# Reshaping a minibinder against FlgN, step by step

The starting design is a helical minibinder of 82 residues that lays its second and third helices against the FlgN protein of an unclassified Treponema. The structures described here, and every gain or loss in binding, come from a computer model judging predicted interfaces, not from measurement.

Target sequence: MNEEFKIILEDENNLLDHITEEQSALRLAVEKKNWNDLMTSISEINLMSDAFKTLDTRREKLQKSINRDELASYSETLLNLRSKLLKCKAENKAFASYVSISRSFIQQVVEKALPQSRNKNYSRTGHIVQPQPQSVVVNQLF

Starting binder sequence: SEEEIKEKFEEFKKEADEFFNNKDLSPDEQIAKALMIISMALDIINMILEEPEISEELIEIAKQISKIVDKAVEIYEKAVNQ

Co-folded model of the target and the binder:
């Protein structure tokens, strides 16, 4: 039981490191518009995420049976795993945000920025507020 | 330039049509294609916004891009939730 718990923690750590690497590759593939790299990175992330979920279910069950003193010896390892998991989840959320923010940005350009740009005469008022589309999208992705 | 924007838009439409008409894509493939379409759309939108004067033709292109992106996002969201 203790040996299985230690092995699971090592396997989870390795999976999270590999997921992080593929999340970085996915960002690059989006920028390059590379279909094969996009497909590879998405497939690998999904496969490794499923493997992690299976291991983490088993880890949770085993952890309940470990006495308090022994569990304390894993404290730093567990905190490190939690930190890596939160980083992977934040990166996944950043990708979900990329899609929704990109749609919203394009809609705002069509509905607000382009009509205002054409309908405003600068000599009339001197002030036309333009969105900053490229900076907003880039900053929110990475 | 407006000419370069029109050329990229034609390429974008071709890629989008191929994506929407392909019924054999797995959920992961749908996610990948949707992301590629969105990235291409953002490039063209940014090029339009950089033009010193934005013609009615460029506004129409942006409207068509927005509709295509809406459809790509719908496919993306369905694929992610499977």
């Amino acid at each position: 039981m203790n040996e299985e718990f230690k092995i699971i923690l090592e396997d989870e750590n390795n999976l999270l490191d590999h997921i992080t690497e593929e999340q970085s590759a996915l960002r690059l593939a989006v920028e390059k518009k590379n279909w094969n790299d996009l497909m590879t990175s998405i497939s690998e992330i999904n496969l490794m995420s499923d493997a992690f979920k299976t291991l983490d279910t088993r880890r949770e069950k085993l952890q309940k049976s470990i006495n308090r003193d022994e569990l304390a010896s894993y404290s730093e390892t567990l905190l490190n795993l939690r930190s890596k998991l939160l980083k992977c989840k934040a990166e996944n959320k950043a990708f979900a945000s990329y899609v929704s923010i990109s749609r919203s940005f394009i809609q705002q350009v069509v509905e607000k920025a382009l009509p205002q740009s054409r309908n405003k005469n600068y000599s009339r008022t001197g002030h036309i507020v333009q969105p900053q589309p490229q900076s907003v999208v880039v900053n929110q992705l990475f | 330039s407006e000419e370069e924007i029109k050329e990229k838009f034609e390429e974008f439409k071709k890629e989008a049509d191929e994506f929407f008409n392909n019924k054999d894509l797995s959920p992961d493939e749908q996610i990948a294609k949707a992301l590629m379409i969105i990235s291409m759309a953002l490039d063209i939108i940014n090029m339009i916004l950089e033009e010193p004067e934005i013609s009615e033709e460029l506004i129409e292109i942006a409207k068509q891009i927005s509709k295509i992106v809406d459809k790509a996002v719908e496919i993306y969201e369905k694929a992610v939730n499977q």

The binder's helix 2 begins against a hydrophobic patch formed by target Trp35, Leu38, Met39 and Ile42. It runs past target Lys33 and Tyr98, then on to Phe105, Ile106 and Val109. The binder's connecting loop and the start of helix 3 meet target Leu114 and Arg118, and helix 3 travels back along target Val110, Gln107, Arg103 and Val99.

Each step alters the running best, initially this design, and its changes are carried forward only if the prediction improves.

## The loop and the end of helix 2

The first step is Ile54→Leu in the binder's loop. The isoleucine rests against target Leu114, while its backbone hydrogen-bonds to target Arg118. Predicted binding stays about the same, so Ile54 remains. Leucine still meets Leu114 and reaches target Arg124, but the backbone bond disappears, as do some contacts elsewhere with target Tyr98 and Leu114. These gains and losses may roughly cancel.

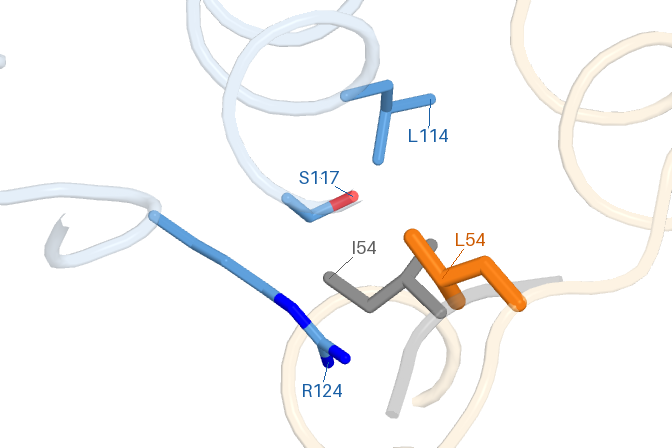
Binder Ile54→Leu, with the old side chain in gray, the new one in orange, and target Leu114, Ser117 and Arg124 in blue. Here and below, any dashes link polar atoms that lie close in one sampled model; the text follows the consensus of the predictions, so the two can differ.

Glu50→Asp shortens an acidic side chain on binder helix 2 that has no steady partner on the target. The calculation shows no real preference, and Glu50 stays. Aspartate finds no lasting partner either, which probably explains why its shorter reach matters so little.

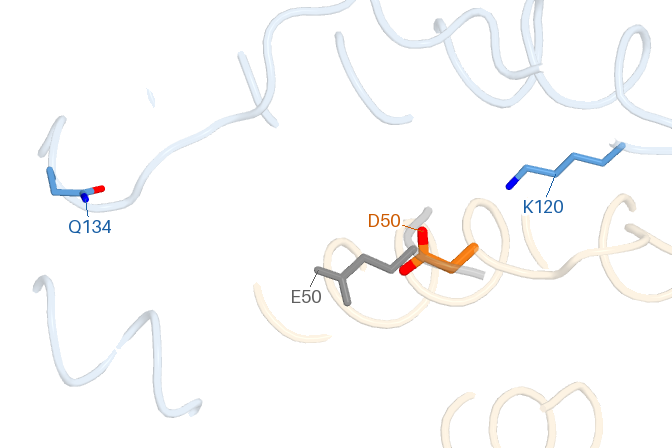
Binder Glu50→Asp, shown with target Lys120 and Gln134.

## Around target Tyr98 and Val99

Leu35→Phe puts an aromatic ring on binder helix 2, where leucine touches target Leu38 and Tyr98. The variant is predicted to bind more tightly and becomes the running best. Phenylalanine keeps both neighbors and adds target Val99. Its broader side chain likely fills this hydrophobic space more completely, and because the change comes alone, the gain can be assigned to it.

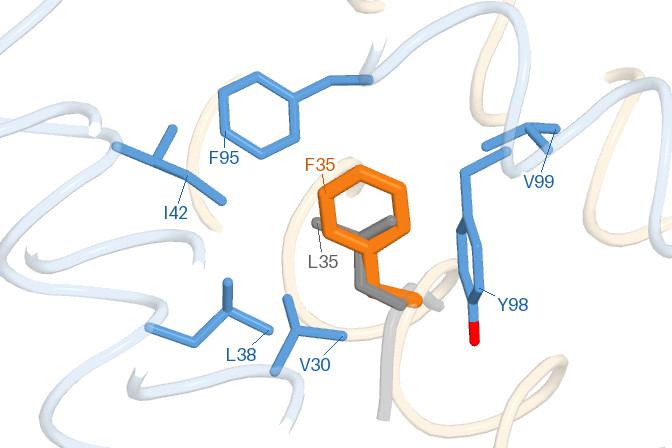
Binder Leu35→Phe among target Val30, Leu38, Ile42, Phe95, Tyr98 and Val99.

Farther along the helix, Leu42→Gln replaces a binder side chain lying against target Tyr98, Ser102, Phe105 and Ile106. The two versions come out about level in the prediction, and leucine is retained. Glutamine leaves Phe105 and Ile106, hydrogen-bonds to Tyr98 and Ser102, and touches target Pro131. The new polar bonds seem to repay the lost hydrophobic contact and no more.

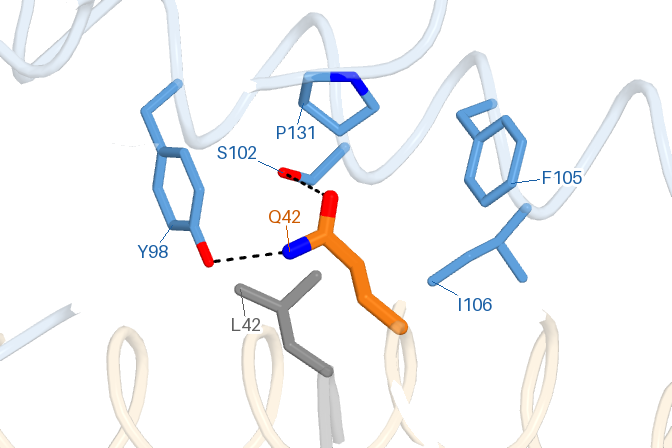
Binder Leu42→Gln with target Tyr98, Ser102, Phe105, Ile106 and Pro131.

On binder helix 3, Tyr76→Asn exchanges a ring that leans on target Val99 for a small amide. The change is predicted to be harmless, but offers no advantage and is set aside. Asparagine only grazes Val99, suggesting that the tyrosine's contact contributes little.

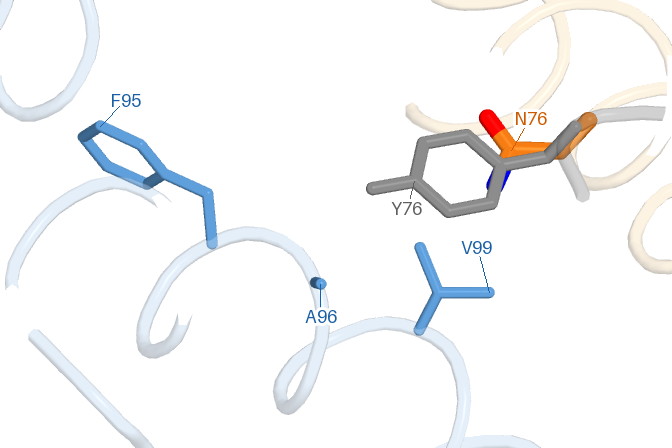
Binder Tyr76→Asn near target Phe95, Ala96 and Val99.

## The Trp35 to Asn46 stretch of the target and the Val99 patch

The next step combines Ile31→Phe and Met36→Trp. Binder Ile31 touches target Ile42, and binder Met36 lies on target Trp35. The pair is disfavored by the calculation, and neither change is kept. Phe31 still meets Ile42 and Trp36 spreads across target Lys33, Asn34, Trp35 and Leu38, while binder Asp28 loses touch with Ile42. The bulky rings may disturb how the helix sits, although neither can be blamed individually. Touching more of the target does not guarantee a better fit.

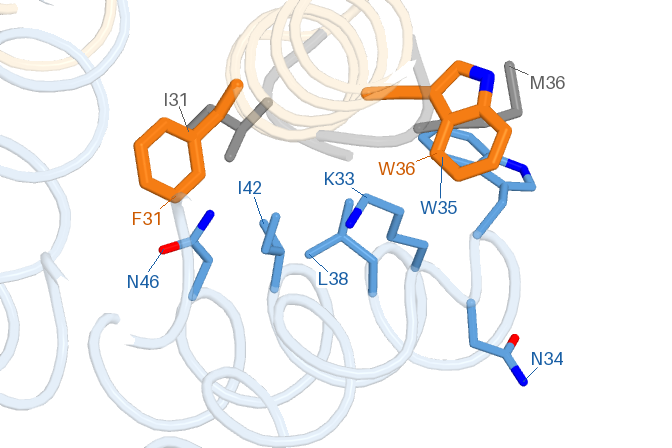
Binder Ile31→Phe and Met36→Trp with target Lys33, Asn34, Trp35, Leu38 and Ile42.

Ile38→Phe enlarges a binder residue that sits against target Tyr98 and Val99. The prediction hardly moves, so isoleucine stays. The ring contacts only Val99, and binder Val73 loses its own contact with that residue. Unlike position 35, this site apparently has no extra space that a ring can usefully fill.

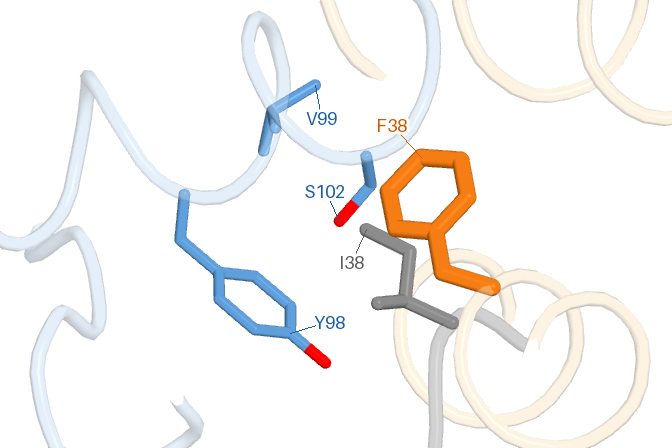
Binder Ile38→Phe beside target Tyr98, Val99 and Ser102.

Near the start of helix 2, Asp28→Tyr replaces a binder residue that touches target Met39 and Ile42 and hydrogen-bonds to target Asn46. This design comes out behind in the prediction and is dropped. Tyrosine lies along target Ile42, Ser43 and Asn46, without the hydrogen bond or the Met39 contact. The short carboxylate is probably well placed to accept a bond from Asn46, whereas tyrosine carries its polar group much farther out.

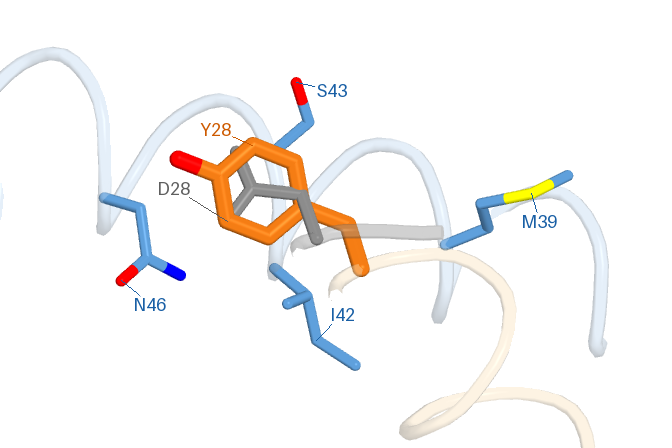
Binder Asp28→Tyr with target Met39, Ile42, Ser43 and Asn46.

Ala32→Ser and Tyr76→Phe are then made together. In the running best, binder Ala32 touches target Leu38 and Met39, and binder Tyr76 rests on target Val99. The calculation favors the combination, making it the running best. Serine keeps only Met39, while phenylalanine holds Val99 and adds target Ala96. Without its hydroxyl, the ring may settle more easily on this nonpolar surface, but the step does not separate the effects of the two changes.

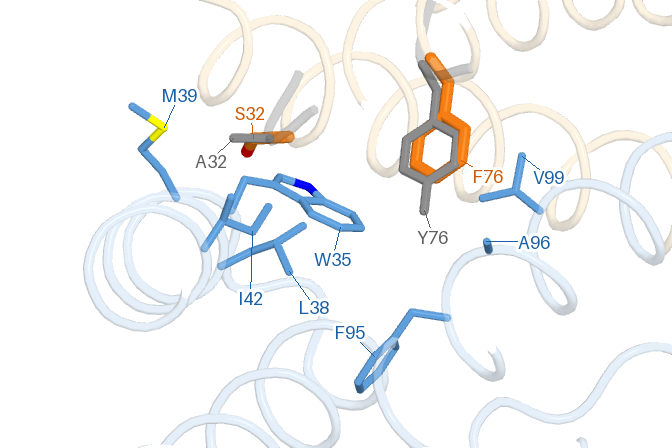
Binder Ala32→Ser and Tyr76→Phe with target Leu38, Met39, Phe95, Ala96 and Val99.

## Beside target Lys33, Trp35 and Met39

Ser39→Asp introduces a negative charge where the binder's serine now touches target Trp35. Predicted binding is essentially unchanged, and the running best keeps its serine. Aspartate preserves the Trp35 contact and forms a salt bridge with target Lys33. Charged groups give up some contact with water in order to pair, and that cost may offset the attraction here.

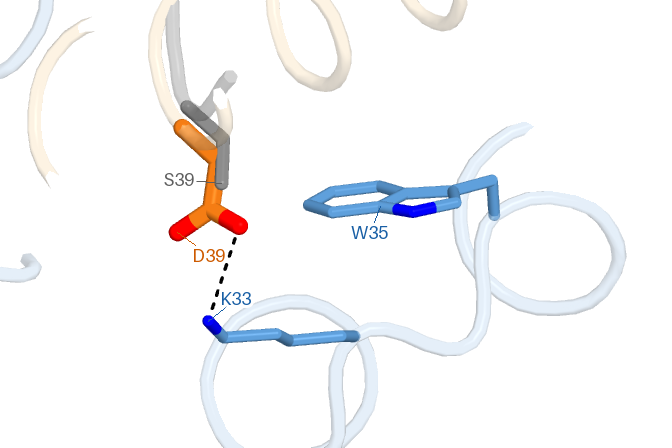
Binder Ser39→Asp beside target Lys33 and Trp35.

The following step joins Ser32→Ala, Met36→Gln and Ser39→Asp. Beforehand, binder Ser32 touches target Met39, while binder Met36 and Ser39 both meet target Trp35. Together the changes come out ahead in the prediction, and all three are carried forward.

Those contacts persist, and Asp39 again pairs with target Lys33. Elsewhere, binder Phe35 gains target Trp35 and binder Phe76 gains target Phe95. Since Asp39 alone made little difference, the benefit may lie in the other changes or in a combined shift that seats the rings better. The return to alanine also hints that serine was not the source of the earlier gain.

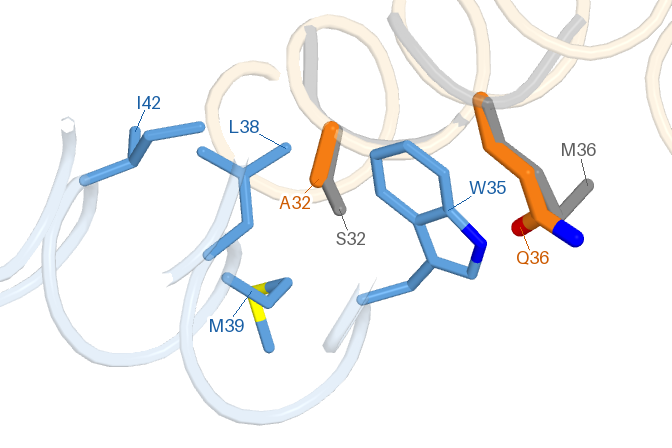
Binder Ser32→Ala and Met36→Gln with target Trp35, Leu38, Met39 and Ile42.

Ala32→Leu places a larger, branched side chain where the binder's alanine touches target Met39. The calculation rates it about equal, so alanine remains. Leucine reaches target Trp35 and Leu38 as well as Met39, but binder Glu29 loses its contact with Met39. Making room for leucine may cost about as much as its added contacts supply.

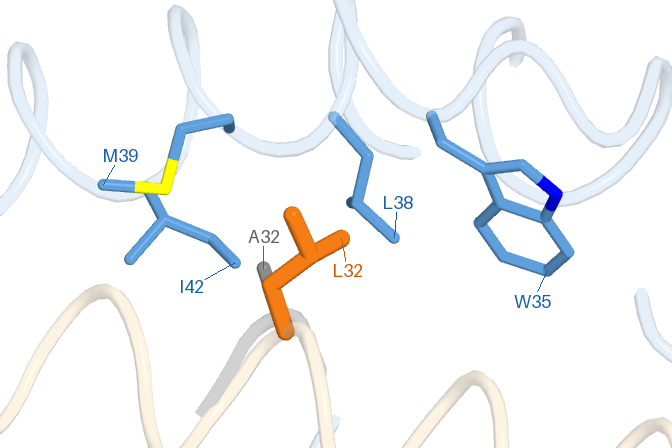
Binder Ala32→Leu among target Trp35, Leu38, Met39 and Ile42.

## The loop and the surface near target Ile106

Back in the binder's loop, Ile54→Asn replaces a side chain that now lies against target Leu114 and Arg124. The change is predicted to be neutral and is not adopted. Asparagine gives up that nonpolar contact and hydrogen-bonds to Arg124. Taken with the earlier leucine, this suggests a tolerant position where different interactions serve about equally well.

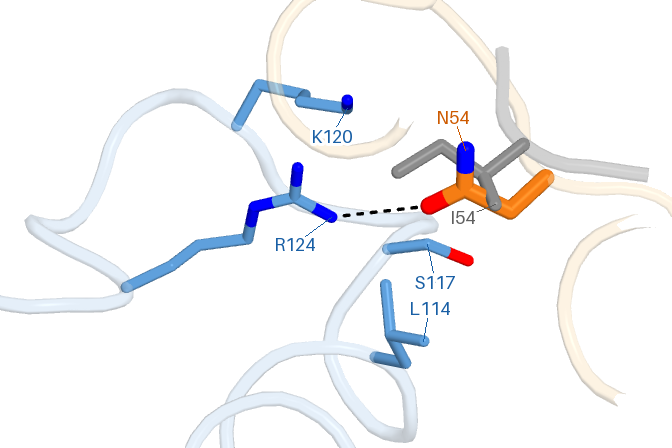
Binder Ile54→Asn with target Leu114, Ser117, Lys120 and Arg124.

Ala41→Gly removes a methyl group from binder helix 2, at a position that only brushes target Ile106. This is predicted to be helpful, and glycine joins the running best. It too makes little contact with Ile106. Elsewhere, binder Asp39 gains a hydrogen bond to target Tyr98, while binder Leu42 loses target Ser102 and binder Ile45 loses target Phe105. Glycine usually destabilizes helices, and its own contacts do not explain the result. A small repositioning of the helix is one possibility.

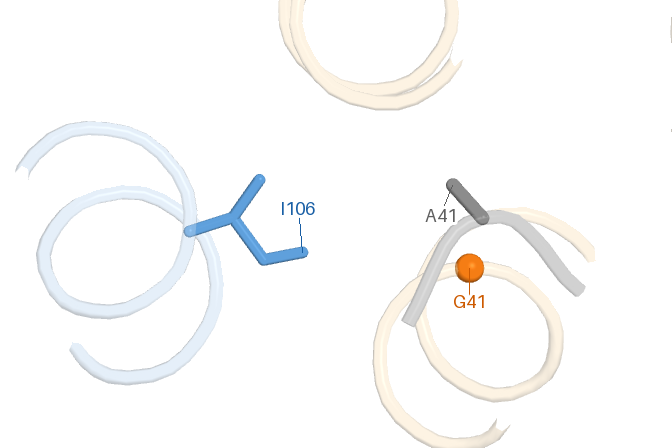
Binder Ala41→Gly near target Ile106.

## The Trp35 patch and the charged contacts

Ala32→Met puts a long, flexible side chain in place of the binder alanine that meets target Met39. The resulting design is predicted to bind more weakly and is discarded. Methionine keeps Met39 and adds target Leu38, so the contacts alone do not account for the decline. Leucine was tolerated, which argues against size as the whole explanation. Methionine may pay more to hold one conformation, or the site may have become less accommodating since Gly41 arrived.

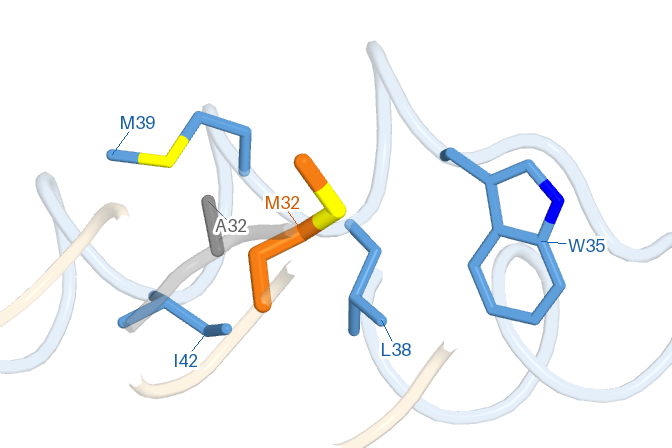
Binder Ala32→Met among target Trp35, Leu38, Met39 and Ile42.

Asp39→Leu, Asp43→Lys and Glu56→His change three acidic binder residues at once. Both aspartates form salt bridges with target Lys33, and Asp39 also touches target Trp35 and hydrogen-bonds to target Tyr98. Glu56 pairs with target Arg118. The set is predicted to be harmful, so the acids stay.

Leu39 retains only nonpolar contact with Trp35 and Tyr98, Lys43 scarcely reaches Lys33, and His56 has no steady partner. Binder Asp28, Phe35 and Phe76 also lose contacts. Removing the salt bridges and placing a positive charge near Lys33 plausibly explains the result, though each change's share is unknown.

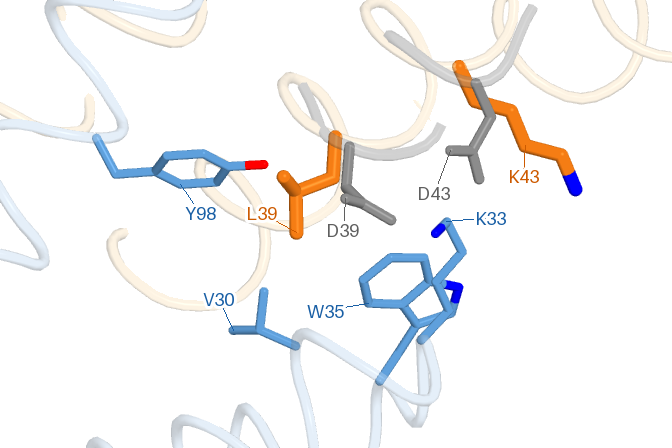
Binder Asp39→Leu and Asp43→Lys with target Val30, Lys33, Trp35 and Tyr98.

Gln36→Met restores the binder's original residue where glutamine lies against target Trp35. The calculation finds little to choose between them, and glutamine stays. Methionine rests on the same ring, suggesting that a flexible side chain of this length suits the site whether or not it is polar.

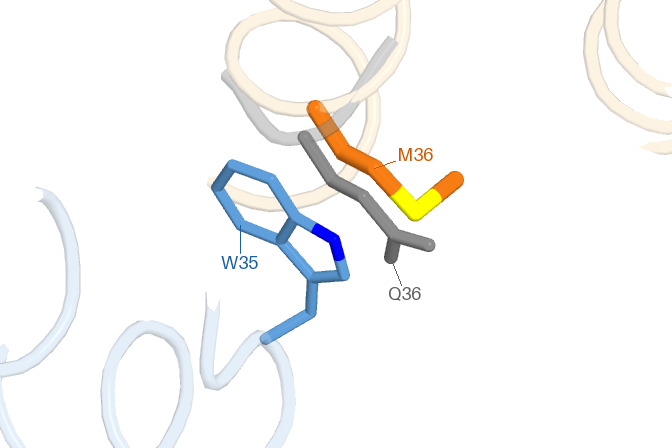
Binder Gln36→Met beside target Trp35.

## The whole interface

The best design overall carries Leu35→Phe, Met36→Gln, Ser39→Asp, Ala41→Gly and Tyr76→Phe, with position 32 back at alanine. It comes out far ahead of the starting design in the prediction, and its interface is modelled with confidence.

Final binder sequence: SEEEIKEKFEEFKKEADEFFNNKDLSPDEQIAKAFQIIDMGLDIINMILEEPEISEELIEIAKQISKIVDKAVEIFEKAVNQ

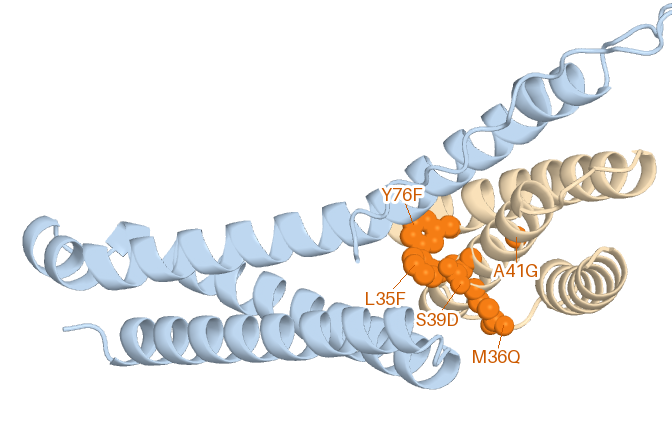
The final complex, with the target in pale blue, the binder in pale orange and the side chains that differ from the start as orange spheres.

Against this target, the predictions favor a hydrophobic center with selectively placed rings. The clearest case is binder Phe35, which ends up among target Val30, Trp35, Leu38, Phe95, Tyr98 and Val99. Binder Phe76 covers target Phe95, Ala96 and Val99, although its benefit is never isolated. Aliphatic side chains at binder positions 31, 38, 42, 45, 49, 69 and 73 extend this nonpolar face.

Around that center, the predictions favor acidic binder residues facing complementary target groups: Asp28 for Asn46, Asp39 and Asp43 for Lys33, and Glu56 for Arg118. Alanine is enough at binder position 32, glycine is preferred to alanine at 41, glutamine and methionine both serve at 36, and loop position 54 is permissive.

The calculations argue against tyrosine at binder position 28, methionine at 32, large rings at 31 and 36 together, and replacing the salt-bridging acids as a group. Extra bulk or a new polar bond often leaves predicted binding where it was, so each new contact should be weighed against those it displaces.